The target is the ATP synthase epsilon chain from Thermotogaceae.

Target sequence: MIEVEILSPTSVCWKGKTSFVLVRTVVGAMGILPRRAPIVAQLAVDYVRCVTENGEKVFATYGGYMSCDGESKITIVASVVVPAEELDPHVFKDARERAEKLMEFEKKLYKNAKVEVDVKKGK

Starting binder sequence: DKFYNINILGYYYKDGKRQPFDIPIKSKKDVEEAIKRVDKLIEKSKDNPDALEGFKEHKAALLYLLN

Computed backbone of the complex, before any changes:
Amino acid sequence: MIEVEILSPTSVCWKGKTSFVLVRTVVGAMGILPRRAPIVAQLAVDYVRCVTENGEKVFATYGGYMSCDGESKITIVASVVVPAEELDPHVFKDARERAEKLMEFEKKLYKNAKVEVDVKKGK
Amino acid sequence: DKFYNINILGYYYKDGKRQPFDIPIKSKKDVEEAIKRVDKLIEKSKDNPDALEGFKEHKAALLYLLN
């Protein structure tokens, strides 16, 4: 079992035991198994899905990071966390799309500024 | 598909130390193949209770993805 904590700056939003955690990171979708070696990943604005023995617990996170400590403990830190059952999915879809567009715009600005200095890193 | 095009992040044991065991899942067939690999790890781990419990948890999560 994985012990999961989901934190915001002001509170512990959720804490529970899970068999499997599904996240979307800025580099792709990932599923975390128990006893996974340590990893840190930057979260997209998207859902975090925690598989528990009582079913799936789903949270909308507005960016943040996930840390797996190698001892079956996951810490998720996000500026805003909303349980999916308390959320209008159309509102969250708009938030995800806005965050994705802002991230793409920011990447273009940094890429343009870097082109004159380091062509190797022009991704 | 909610669970496909996903990288499942797990582990295996080599020389008594946990190593990353990352499973790319693009289809149901990939889940079935991953379960077969985990079954071999379970068999190899009969003398290591911690590893055995962990690989059984791996299998349970893969079976969840299958259904």

All the structures and binding effects described here were computed, not measured.

The first trial was G10R. Binder Gly10 sat in a loop and only grazed target Leu33 and Arg36. The variant was predicted to bind much more weakly than the starting design, which remained the running best. No reliable bound pose emerged. Arginine may have crowded a spot suited to glycine, while bringing positive charge near target Arg36.

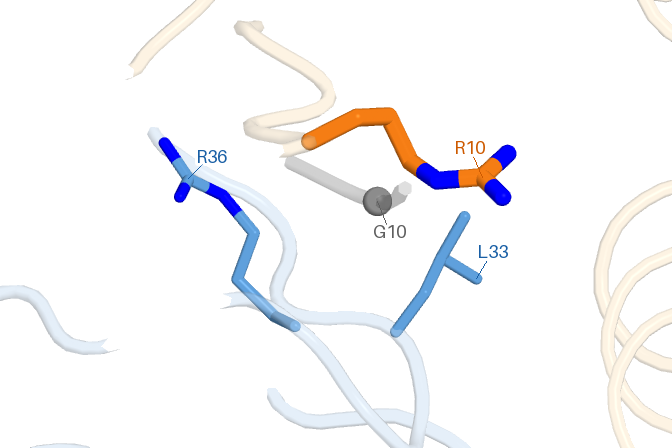
G10R overlaid on the earlier pose beside target Leu33 and Arg36, with the old side chain gray, the new one orange and target residues blue. Dashes in these pictures mark polar contacts in a single prediction; the text goes by what most predictions agree on, which may be fewer bonds.

Trial 2 combined G10K+R18Y+D22Q. Besides the light touch of Gly10, the binder had Arg18 lying against target Arg35 and hydrogen-bonding to the backbone of Arg35 and Gly70, and Asp22 forming a salt bridge with target Arg36. The set was predicted to impair binding severely, and its placement was uncertain. Another positive charge at position 10 and the loss of the acid at 22 were both plausible causes.

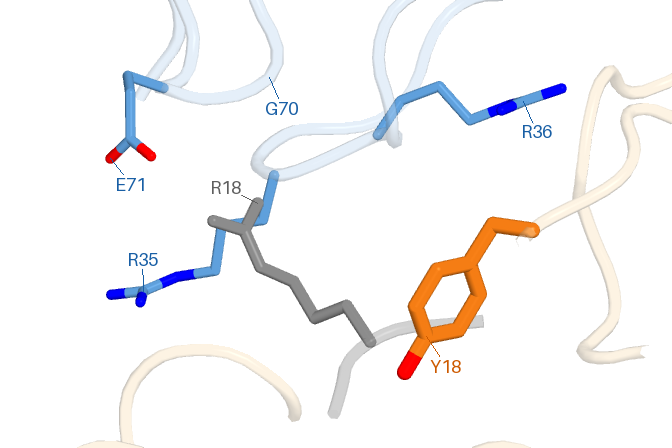
R18Y overlaid near target Arg35, Arg36 and Gly70.

R18Q+D22N+E57W, in trial 3, replaced the same Arg18 and Asp22, along with Glu57, which rested on target Pro34 from the binder's second helix. This variant was predicted to bind far more weakly, with no dependable pose. Removing two acids near the target's arginine-bearing loop may have cost electrostatic attraction.

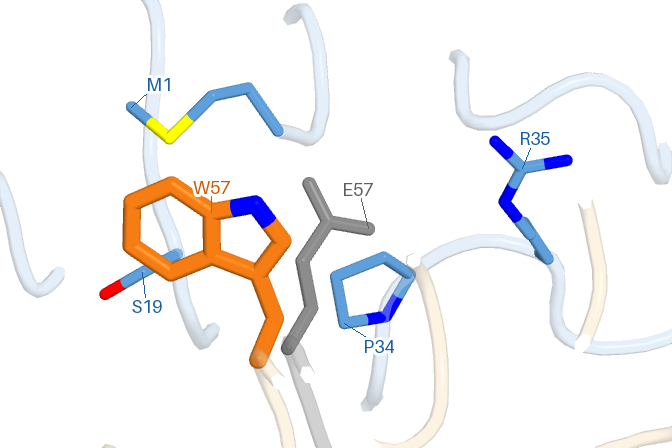
E57W overlaid near target Pro34 and Arg35.

Trial 4 was N7P+F21L+N48D. In the binder's first strand, Asn7 made backbone hydrogen bonds with target Ala29 and Gly31, while Phe21 and Asn48 had no steady contact. Together the changes were predicted to impair binding greatly, and no clear complex formed. Proline was the natural suspect, since it lacks the amide hydrogen used in strand pairing.

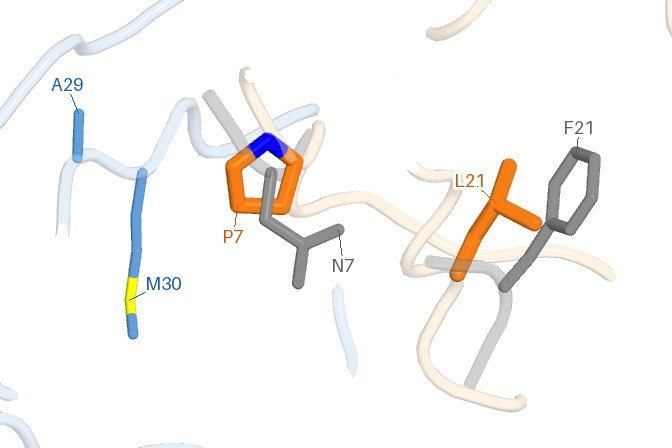
N7P and F21L overlaid, with target Ala29 and Met30.

In trial 5, N5S+E53D+G54D, binder Asn5 had brushed target Ala29, Glu53 had formed a salt bridge with target Arg35, and Gly54 had no lasting contact. The result was predicted to bind much more weakly and could not be placed with confidence. Aspartate keeps glutamate's charge but has less reach, and two aspartates may also have unsettled the second helix.

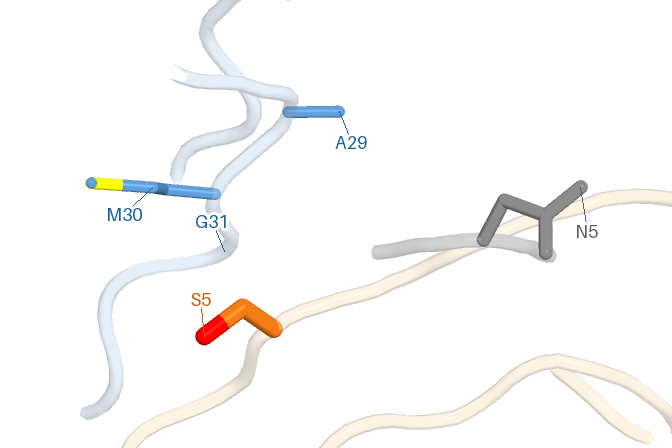
N5S overlaid near target Ala29, Met30 and Gly31.

Trial 6 tried P20G+E53A+E57Q. Binder Pro20 had no steady partner, whereas Glu53 and Glu57 met target Arg35 and Pro34, respectively. These changes were predicted to impair binding sharply, leaving the pose unresolved. Neutralizing both glutamates removed the helix's means of pairing with Arg35, although a more flexible loop could also have contributed.

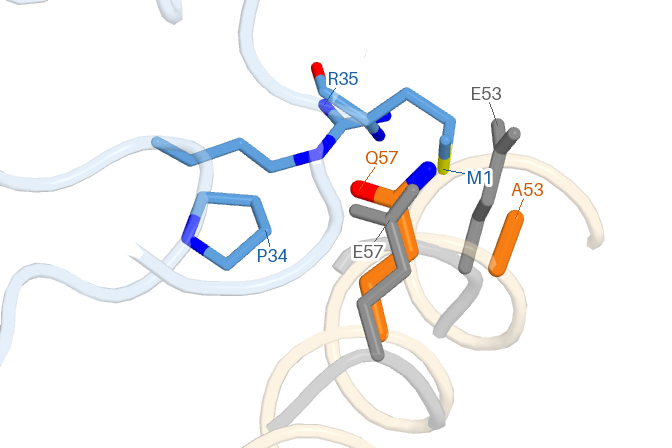
E57Q and E53A overlaid near target Pro34 and Arg35.

Trial 7 brought I6Y+Y11Q+R18N. Binder Ile6 had packed against target Ala29 and Met30, Tyr11 against Pro34 and Arg35, and Arg18 against Arg35. The variant was predicted to bind far more weakly, without a trustworthy pose. With strand and loop contacts altered at once, no single change could be blamed.

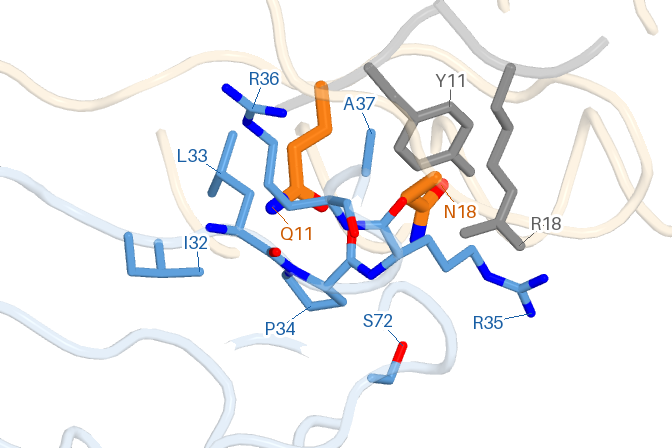
R18N and Y11Q overlaid along target Ile32 to Ala37.

Y11V+E53D+L65A made up trial 8. Binder Tyr11 and Glu53 both contacted target Arg35, and Leu65 had no steady contact. The combination was predicted to impair binding heavily, and no convincing arrangement was found. Shortening both partners of Arg35 may have loosened the hold on that loop.

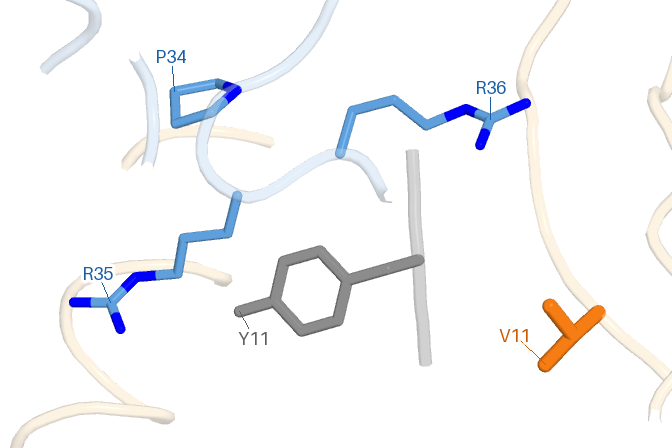
Y11V overlaid near target Pro34, Arg35 and Arg36.

Trial 9 was N7L+D22E+A61Y. Binder Asn7 paired with the target strand, Asp22 bridged to target Arg36, and Ala61 sat against target Phe20. This design was predicted to bind much more weakly, with no settled pose. Leucine could still offer backbone bonds and glutamate a negative charge, so suspicion fell on fitting a tyrosine into an alanine's space.

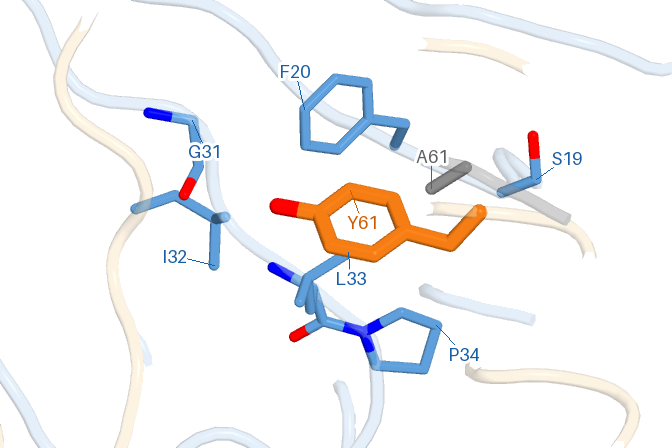
A61Y overlaid near target Phe20, Leu33 and Pro34.

Trial 10, N5Y+Y11R+L65I, replaced binder Asn5 at the edge of target Ala29, Tyr11 on target Pro34 and Arg35, and Leu65, which lacked a regular partner. It was predicted to impair binding greatly and yielded no credible pose. An arginine facing target Arg35 may have been repelled, though that change was not tested alone.

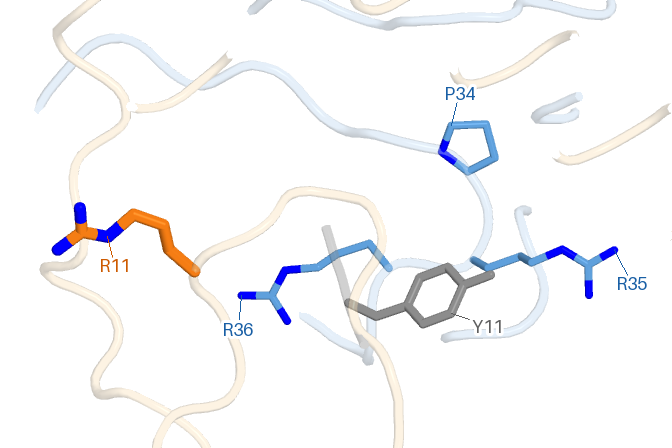
Y11R overlaid near target Pro34, Arg35 and Arg36.

Trial 11 made the single change P24Y in the binder's second strand, where Pro24 had no steady contact with the target. The variant was predicted to bind more tightly and became the running best. Tyr24 made no steady contact either, and binder Lys2 now lay near the like-charged target Arg49, so the contacts did not explain the gain. Tyrosine may simply have suited the strand better than proline.

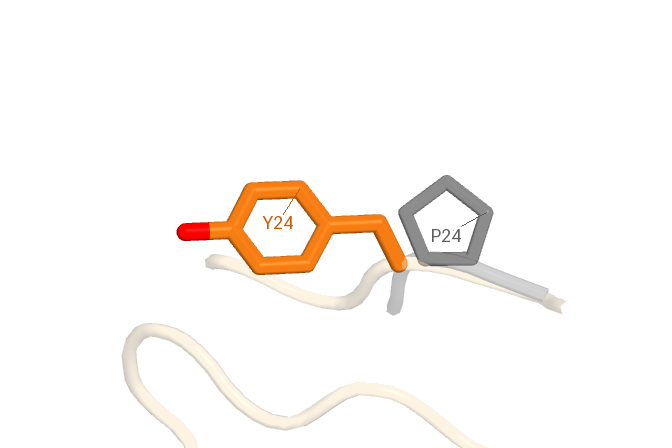
P24Y, with no target residue close enough to be drawn.

With P24Y carried forward, trial 12 added I8S+L9I+H58N. Binder Ile8 packed against target Phe20 and Leu33, and His58 against Leu33. Leu9 touched target Met30, Ile32 and Arg36 and made backbone hydrogen bonds with Gly31 and Leu33. The variant was predicted to bind far more weakly than the running best and had no reliable pose. Small polar side chains at 8 and 58 probably covered the hydrophobic patch poorly.

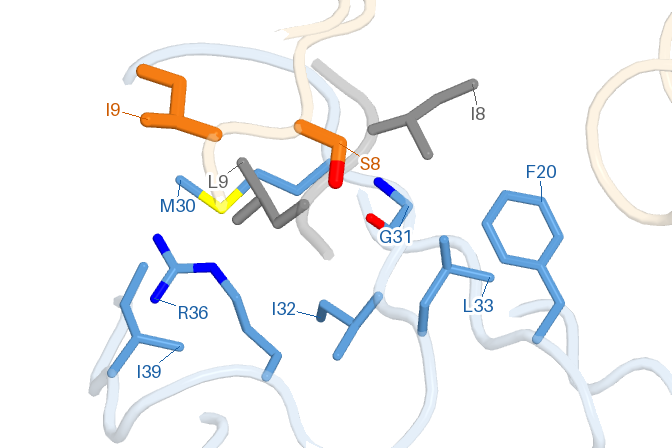
L9I and I8S overlaid near target Phe20, Met30, Ile32 and Leu33.

Trial 13 tested Y11P alone. In the running best, binder Tyr11 lay on target Pro34 and Arg35 and hydrogen-bonded to Arg35. The change was predicted to impair binding and was not kept. Pro11 made no steady contact, binder Ile6 lost its packing on target Leu22, and Leu9 lost its packing on Met30, although Lys2 also left Arg49. In this sequence, proline apparently gave up the tyrosine's contacts without replacing them.

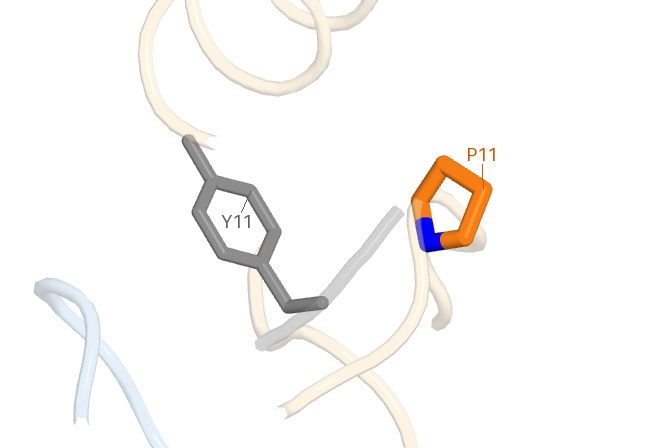
Y11P, with the old binder laid onto the new pose and no target residue close enough to be drawn.

Trial 14 was Y11F+E57V+L65A. Binder Tyr11 and Glu57 both rested on target Pro34 and engaged Arg35, by a hydrogen bond and a salt bridge respectively, while Leu65 skimmed target Leu22. The design was predicted to bind much more weakly, and its position was uncertain. Losing both the hydroxyl and the carboxylate may have left Arg35 short of polar partners.

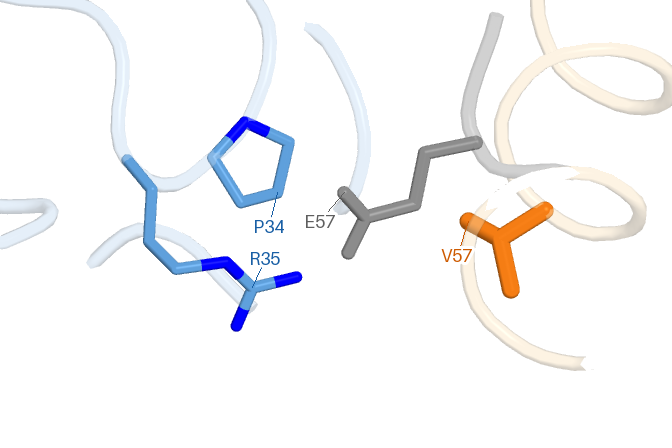
E57V overlaid near target Pro34 and Arg35.

In trial 15, E53K+E57F+L65M replaced the two binder glutamates that formed salt bridges with target Arg35, plus Leu65 at the fringe of target Leu22. These changes were predicted to impair binding drastically, with no well-defined complex. Exchanging two negative charges for a positive one and an aromatic ring likely turned attraction into repulsion.

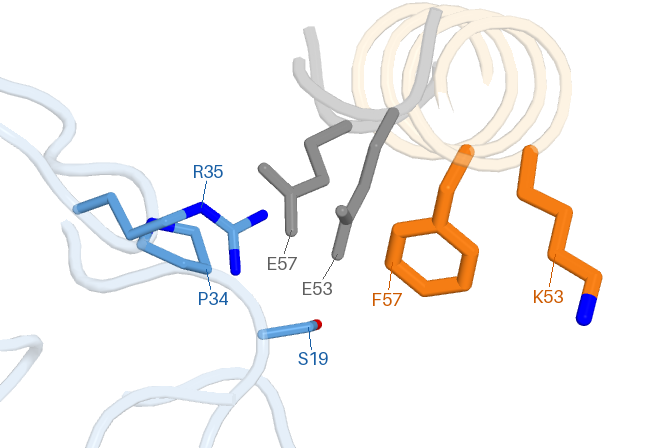
E57F and E53K overlaid near target Pro34 and Arg35.

Trial 16 combined N7I+F21L+R37K. Binder Asn7 made its backbone bonds with target Ala29 and Gly31, while Phe21 and Arg37 had no steady contact. The variant was predicted to bind more tightly, and all three changes joined P24Y in the running best. Ile7 kept the backbone bonds and added packing on target Met30, whereas Leu21 and Lys37 still had no steady partner. Binder Asn5 gained a hydrogen bond to the backbone of target Val27, Lys2 moved away from Arg49, and Ile6 lost contact with Leu22 and Met30. Isoleucine favors strands and suits a methionine neighbor, but its share of the gain was not isolated.

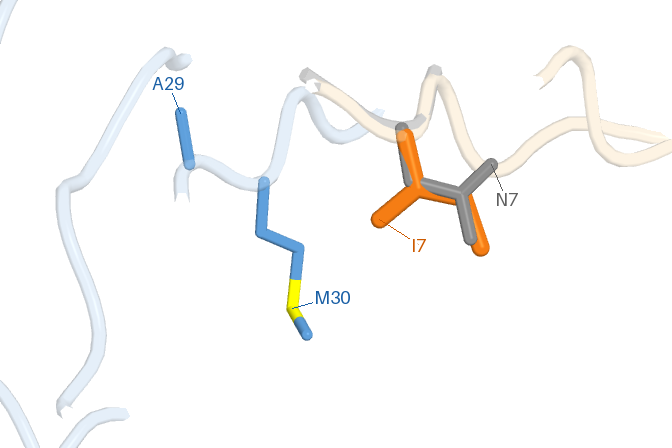
N7I beside target Ala29 and Met30.

Trial 17 was Y4E+Y11P+Y13P, all in binder loops. Tyr4 grazed target Arg24, Tyr11 packed against and hydrogen-bonded to target Arg35, and Tyr13 had no steady contact. The set was predicted to improve binding and became the running best. Glu4 still only grazed Arg24, and Pro13 had no steady partner. Pro11, however, now packed on target Leu33 and Arg35, and binder Tyr12 gained a backbone hydrogen bond with Arg35 and packing on Ala37. The two prolines may have shaped the loop to follow the target's backbone. Since Y11P alone had been predicted to impair binding in trial 13, its effect seemed to depend on the surrounding sequence.

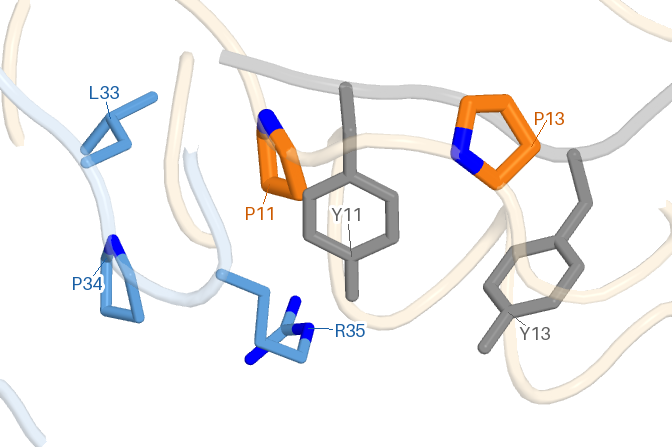
Y11P and Y13P, with target Leu33, Pro34 and Arg35.

That design, carrying Y4E+N7I+Y11P+Y13P+F21L+P24Y+R37K, was the best overall. It had a confidently modelled interface and was predicted to bind far more tightly than the starting design.

Final binder sequence: DKFENIIILGPYPKDGKRQPLDIYIKSKKDVEEAIKKVDKLIEKSKDNPDALEGFKEHKAALLYLLN

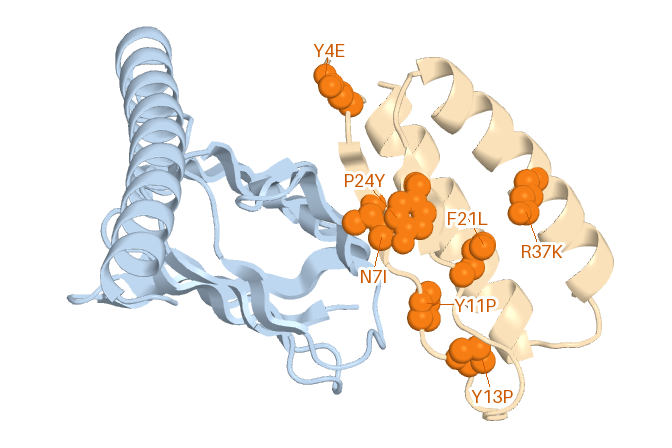
The whole final complex, with the target pale blue, the binder pale orange and side chains that differ from the start as orange spheres.

For this target, the predictions favored a binder strand that paired through its backbone, at positions 5, 7 and 9, with target Ala29, Gly31 and Leu33, followed by a loop bonding to Arg35 through position 12. Hydrophobic side chains lined that strand, with Ile7 and Leu9 on target Met30 and Ile8 on Phe20 and Leu33. The second helix completed the cover, with His58 on Leu33, a small Ala61 on Phe20, and Tyr64 touching Phe20 and Val51 and hydrogen-bonding to Glu56. The target's arginines were best met by acids: binder Asp22 for Arg36, and Glu53 and Glu57 for Arg35.

The predictions argued against a large positive residue at binder position 10. More tentatively, because the changes came in groups, they also disfavored removing or shortening those acids, proline within the pairing strand, a small polar residue at 8 and bulk at 61. Proline at 11 was favored only in the company of other changes.